Fitting a nanobody to an Hpt domain from Eubacterium

How does a binder cover a surface where oily side chains lie among charged ones? The site on this target, an Hpt domain from Eubacterium, is mostly helical and mixes both kinds. A binder has to shield nonpolar surface from water while leaving polar groups with suitable partners.

Target sequence: MDSRYGMLKDVGIDIIELTDNMGFDDKMIEYVFKAFLKDENFEKLCKSIECKDYETAFFAAHTLKGVLSNLAIKNLQLICSDIVEKLRHKDYDNIDCEFKEFCNMYNEIRDTIMEVYDE

Starting nanobody sequence: QVQLQESGGGLVQAGGSLRLSCAASGSISSIDYAGWYRQAPGKEREFVAGIYEGEPDDYADSVKGRFTISRDNAKNTVYLQMNSLKPEDTAVYYCAVLVEEVDEEFGVTIGVYLYWGQGTQVTVSS

Computed backbone of the complex, before any changes:
């Protein structure tokens, strides 16, 4: 139990926010992170950016920002929020660097959640 | 965006019964988990009863056989039937739900969110 939260904290998940401020218990945390592994908004965001479908990208990024906030994934949420604002303001030429960073962090977090909960 | 309204608390003599209700309103796709928690004065909040979608009901040992959790999905309402009440059951009772929400602007499911009710007082006199 403690080592699982250590792994989640190491990739930027604020477990104390979840437990102390949001009121999650251990089973609730397991449930919502397993549900996160089924979220399709990251794949939708990646495909839409690749295809330059920026309306779809905005929708996916906006939705994903809310998902990340609910799970207290704060560092990734901050980058996602910046991407949302660039898409909102049609600043498409300035997204690529942040999007690469976002994808790297997302994949690390997803892989960690899978290692912790998906057996 | 989701609101919970608890009701059904009050004062009751030991051995009596109460039925708590927790009604959820807002942009809800489904209620994936519903549970009841309680907090007595000077104590930490503790689990009472809960039900995950597709799983059996779960209860704290101190209430097994006396309390029954149930839900009405059409009304997005969760109930706690409390029988054979004891003075030790005196507490503020809170409902908590994990709700799969819909984004009203985009019309899609946006994740699973935890909500807490405001609490309802249950007082069991000896």
């Amino acid at each position: 139990m403690d080592s699982r939260y250590g792994m989640l904290k190491d990739v930027g998940i604020d477990i104390i926010e979840l437990t102390d401020n949001m009121g999650f218990d251990d089973k609730m945390i397991e449930y919502v992170f397993k549900a996160f592994l089924k979220d399709e908004n990251f794949e939708k965001l990646c495909k839409s950016i690749e295809c330059k479908d920026y309306e779809t990208a905005f929708f996916a990024a906006h939705t994903l920002k809310g998902v990340l906030s609910n799970l207290a994934i704060k560092n990734l949420q901050l980058i996602c929020s910046d991407i949302v604002e660039k898409l909102r303001h049609k600043d498409y030429d300035n997204i690529d660097c942040e999007f690469k960073e976002f994808c790297n962090m997302y994949n690390e977090i997803r892989d960690t959640i899978m290692e912790v909960y998906d057996e | 965006q989701v609101q919970l309204q608890e009701s059904g608390g009050g004062l009751v003599q030991a051995g009596g019964s109460l039925r708590l209700s927790c009604a959820a309103s807002g942009s809800i796709s489904s209620i994936d988990y519903a549970g009841w928690y309680r907090q007595a004065p000077g104590k930490e909040r503790e689990f009472v009863a809960g039900i995950y979608e597709g799983e059996p009901d779960d209860y704290a040992d101190s209430v097994k056989g006396r309390f029954t959790i149930s839900r009405d999905n059409a009304k997005n309402t969760v109930y706690l039937q409390m029988n054979s009440l004891k003075p030790e059951d005196t507490a503020v009772y809170y409902c908590a739900v994990l709700v799969e929400e819909v984004d009203e602007e985009f019309g899609v499911t946006i994740g699973v969110y935890l909500y807490w009710g405001q609490g309802t007082q249950v007082t069991v006199s000896s």

All structures and effects on binding here are computed predictions, not measurements. Residues are numbered sequentially along each chain, not by an antibody scheme. Every replacement is made in the binder, on the running best.

Problem: What would you expect D32I with F106T to do to the strength of binding, if anything?

Solution: Greatly weaken it, by prediction. In CDR1, D32 rests against target Y31 and hydrogen bonds to it, whereas isoleucine finds no lasting contact. In CDR3, F106 lies against target F59, which the smaller threonine only grazes. Binder Y37 and L98 lose contacts too. Either replacement could be responsible, and neither is kept.

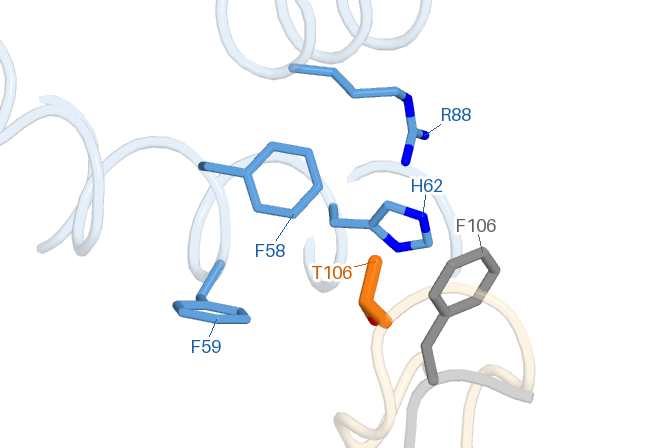
F106T near target F58, F59, H62 and R88, with the old binder overlaid on the new, the old side chain gray, the new one orange and target residues blue. Here and below, any dashes link polar atoms that lie close in one sampled model; the text goes by what most predictions agree on, which may be fewer bonds.

Problem: Would the variant with Y33R and Y113R be expected to bind less well than the running best?

Solution: Yes, far weaker binding is predicted. Y33 in CDR1 sits against target M28, and Y113 in CDR3 against target N70. With both rings exchanged for flexible, positively charged side chains, the binder cannot be placed reliably, so there are no new contacts to interpret. The starting design stays.

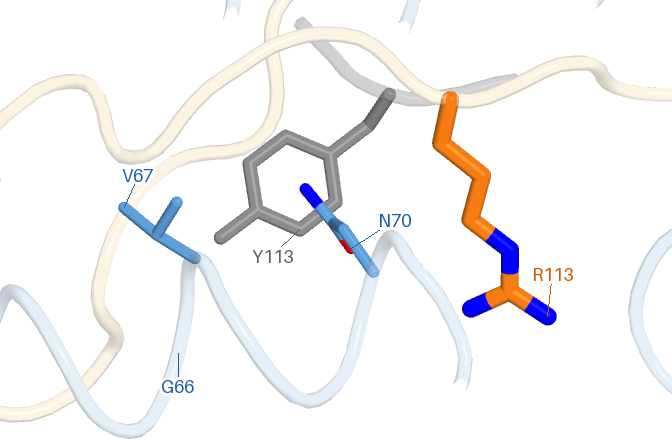
Y113R with target G66, V67 and N70.

Problem: Gain, loss or no change from F106Y with Y113S?

Solution: A predicted gain. Tyrosine at 106 preserves the aromatic contact with target F59. Serine at 113 hydrogen bonds to target N70, where the old ring only leaned on it. A small hydroxyl side chain plausibly suits that amide, although the credit cannot be divided. Both replacements are carried forward.

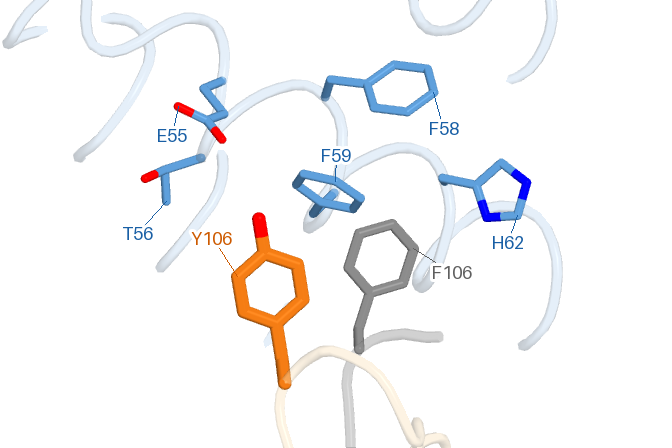
F106Y with target E55, T56, F58, F59 and H62.

Problem: Is predicted binding gained or reduced with S113Y and L114A?

Solution: Sharply reduced, in the prediction. The restored tyrosine gives up the hydrogen bond to target N70. L114 in CDR3 lies against target F24 and M28, while alanine touches G23 and F24 but misses M28. The binder shifts, and a new salt bridge from its D58 to target K27 comes alongside the loss of the bond from its D32 to target Y31. Poorer filling of the nonpolar patch may contribute. The pair is dropped.

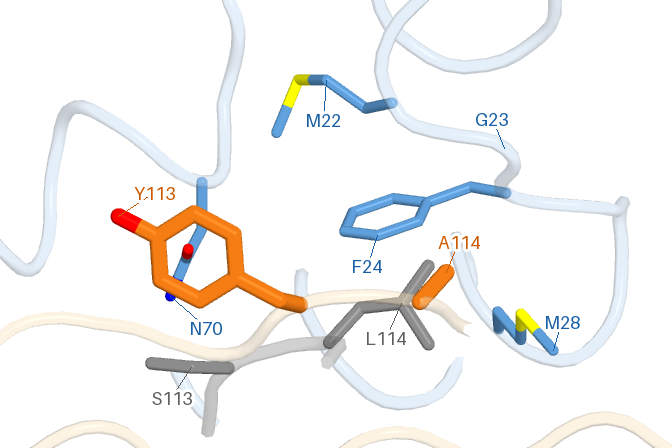
L114A and S113Y with target M22, G23, F24, M28 and N70.

Problem: What would you expect Y33D alone to do to binding?

Solution: It is predicted to weaken it severely. The ring that covers target M28 becomes a short carboxylate, and the prediction offers no trustworthy arrangement of the complex. A likely reason is that a charge is costly to remove from water beside methionine, which also fits the variant containing Y33R. Tyrosine stays.

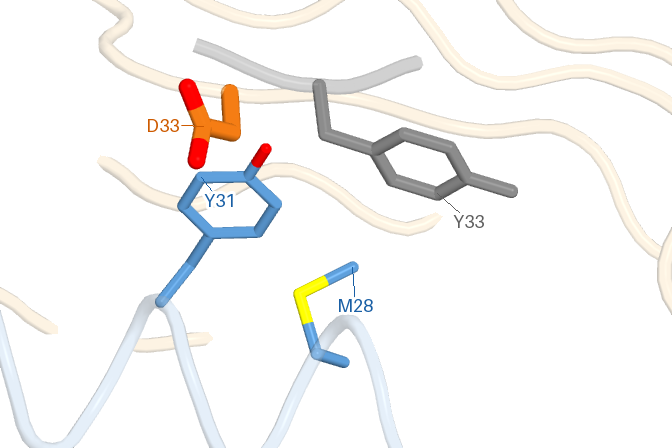
Y33D with target M28 and Y31.

Problem: Would the Y33F variant be expected to bind less well than the running best?

Solution: No; better binding is predicted. Phenylalanine keeps the ring against target M28 and sheds only the hydroxyl, suggesting that this spot prefers a wholly nonpolar ring. In the binder's framework, Y37 gains contact with target D25, and R45 hydrogen bonds to the backbone of target G23. Y33F joins the running best.

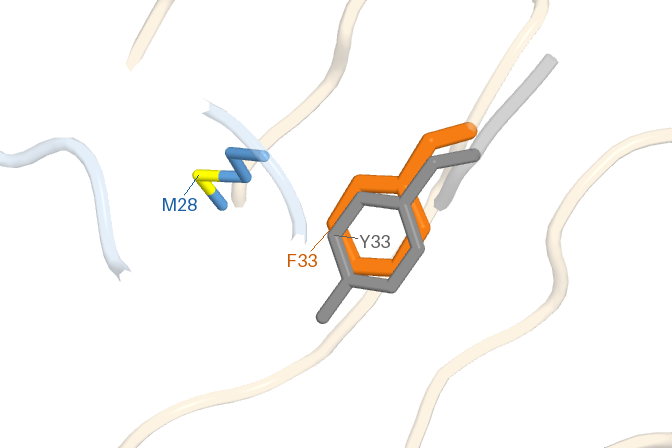
Y33F with target M28.

Problem: Gain, loss or no change from G54D with E100I?

Solution: A large computed loss. Position 54 in CDR2 has no stable contact before or after. E100 in CDR3 has none either, but isoleucine there meets target Y31, V32 and A35. The binder moves, gaining hydrogen bonds to target E40 and K44 while losing those to Y31 and the backbones of G23 and M28. Added nonpolar contact thus does not guarantee a better variant, and this one is set aside.

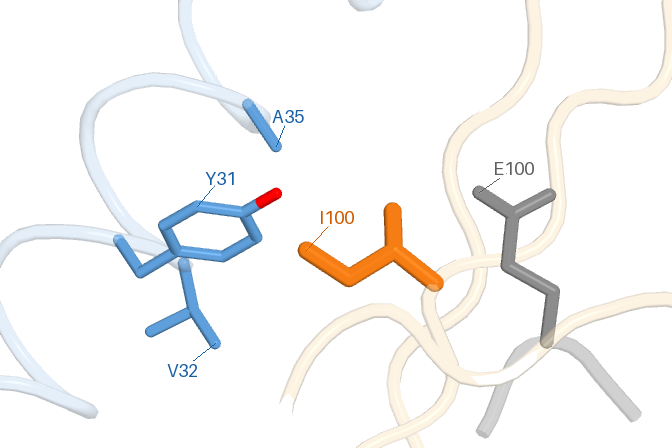
E100I with target Y31, V32 and A35, the old binder overlaid on the new.

Problem: Is predicted binding gained or reduced with T109M?

Solution: Reduced, as modelled. T109 in CDR3 only brushes target T63, while the longer methionine reaches target G66 and V67. Elsewhere, binder D32 now bonds to target Y31 through its backbone instead of its side chain, and binder R45 and Y52 lose contacts as F33 and F47 gain others. These rearrangements may cost more than methionine adds. Threonine stays.

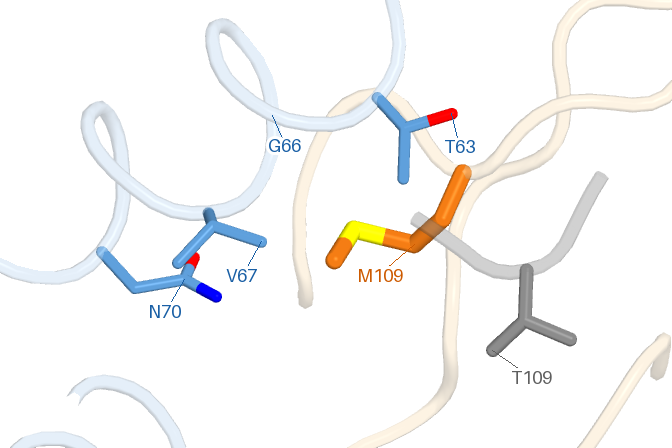
T109M with target T63, G66, V67 and N70.

Problem: What would you expect G54D together with T109M to do?

Solution: The pair is predicted to weaken binding a great deal. Methionine again lies on target G66 and V67, with similar changes elsewhere, and the new aspartate just skims target K38. Since this fares worse than T109M alone, G54D appears harmful. The contacts do not show why, though glycine may permit a loop shape that aspartate resists. Neither is kept.

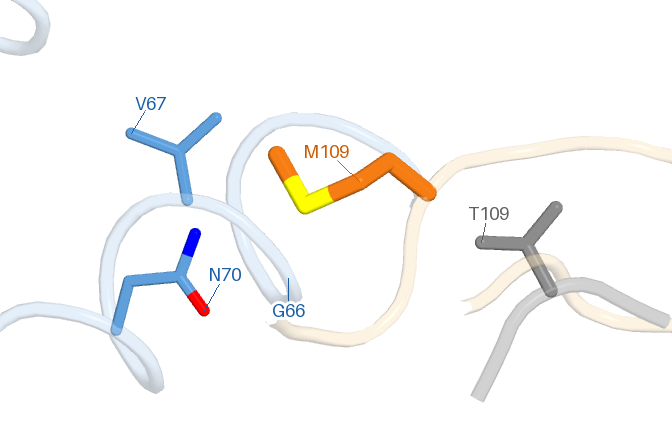
T109M with target G66, V67 and N70, the old binder overlaid on the new.

Problem: Would the D32R variant be expected to bind less well than the running best?

Solution: Yes, weaker binding is expected. Arginine still lies against target Y31 but lacks aspartate's hydrogen bond to it. A short acceptor probably suits the tyrosine hydroxyl better than a long, positively charged donor does. Aspartate stays.

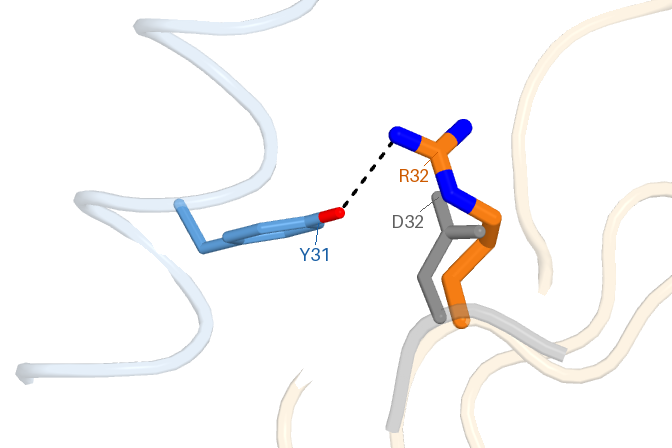
D32R with target Y31.

Problem: Gain, loss or no change from D32R with T109M?

Solution: A large predicted loss. Arginine again touches target Y31 without the hydrogen bond, and methionine now makes only glancing contact with target N41 and T63. Each replacement is unfavorable alone, and their costs seem to accumulate. The running best is unchanged.

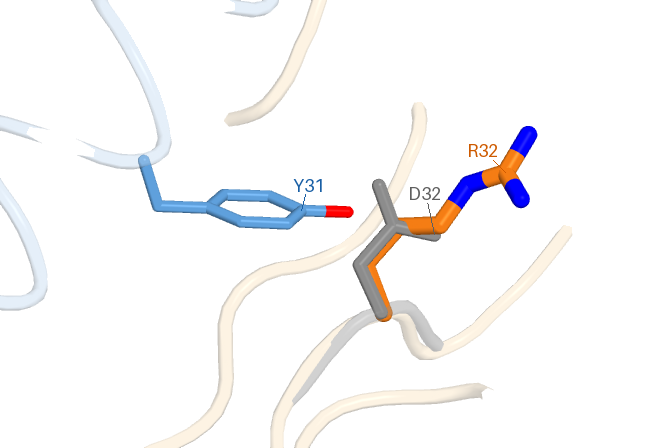
D32R beside target Y31.

Problem: Is predicted binding gained or reduced with Y52F and D103S?

Solution: Reduced, by prediction. Phenylalanine at 52 in CDR2 still fits against target K27 and Y31, but has no hydroxyl to bond to the backbone of target M28. In CDR3, serine at 103 loses aspartate's hydrogen bond to target H62. Either missing bond could matter, and both original residues remain.

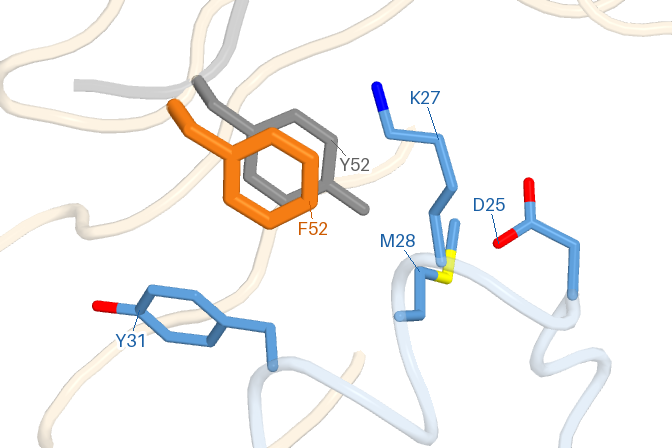
Y52F with target D25, K27, M28 and Y31.

Problem: What would you expect Y106W to do to binding, if anything?

Solution: Next to nothing, as modelled. In the running best, Y106 nestles against target F58, F59 and H62 and hydrogen bonds to target R88. Tryptophan retains only the contact with F59, hinting that an aromatic ring there supplies most of what this position offers. Tyrosine is retained.

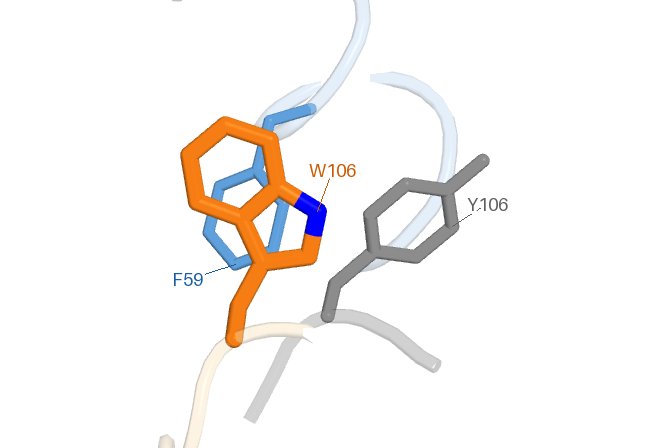
Y106W with target F59, the old binder overlaid on the new.

Problem: Would the variant with F33L and I110L be expected to bind less well than the running best?

Solution: Yes, much weaker binding is predicted. Leucine at 33 touches target Y31 instead of M28. In CDR3, the backbone of I110 bonds to target N70, whereas leucine only skirts that area. Binder R45 and Y52 also lose their bonds to the target's backbone. Both replacements stay nonpolar, so shape seems to matter at one position or both. Neither is adopted.

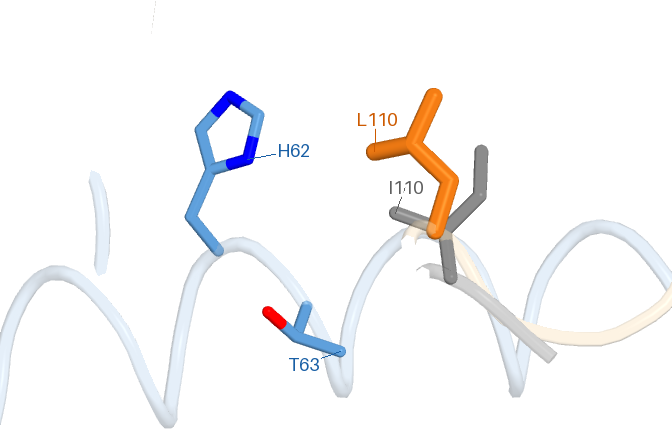
I110L with target H62 and T63.

Problem: Gain, loss or no change from E100I with T109M?

Solution: A computed gain. Isoleucine at 100 settles against target Y31 and V32, where glutamate has no lasting partner. Position 109, formerly just brushing target T63, now contacts target A35, F36, D39 and V67, and its backbone hydrogen bonds to target D39 and N41. Binder V108 gains contacts as Y106 loses some. Because T109M alone is unfavorable, isoleucine may help the loop seat methionine differently, though E100I is never tested alone. Both are carried forward.

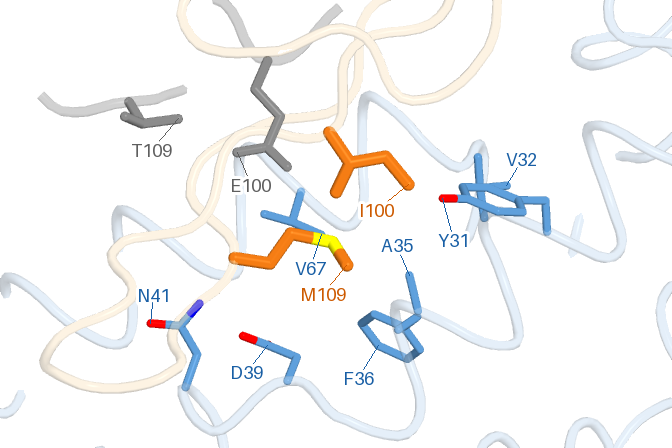
T109M and E100I with target Y31, V32, A35, F36, D39, N41 and V67, the old binder overlaid on the new.

This last variant is the overall best, carrying Y33F, E100I, F106Y, T109M and Y113S. Its interface is modelled with confidence, and it is predicted to bind far better than the start.

Final sequence: QVQLQESGGGLVQAGGSLRLSCAASGSISSIDFAGWYRQAPGKEREFVAGIYEGEPDDYADSVKGRFTISRDNAKNTVYLQMNSLKPEDTAVYYCAVLVIEVDEEYGVMIGVSLYWGQGTQVTVSS

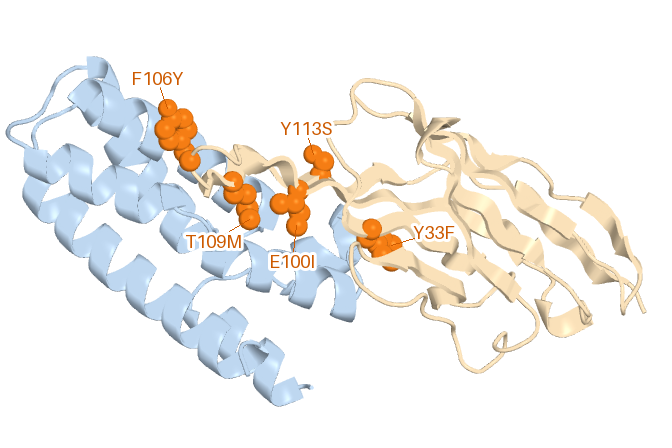
The whole final complex, with the target pale blue, the binder pale orange and the side chains that differ from the start as orange spheres.

What does this target want from a binder? The predictions favor nonpolar cover over target F24, M28, Y31 and V32, supplied by binder F33, L98, I100, V112 and L114. Phenylalanine is the best residue tried at 33. Methionine at 109 extends the cover to target A35, F36 and V67, but is favored only alongside isoleucine at 100.

Around this core, the favored designs keep polar partners: binder D32 for target Y31, binder Y37 for target D25, binder Y52 for the backbone of target M28, and binder E55 for target K27. Tyrosine at 106 and serine at 113 help as a pair when introduced, though neither is among the final design's main contacts.

The predictions argue against a charge at binder position 33, arginine at 32 and aspartate at 54. With less certainty, because these come only in pairs, they also disfavor shortening L114, removing the hydroxyl of Y52 or the carboxylate of D103, and placing leucine at 33 or 110.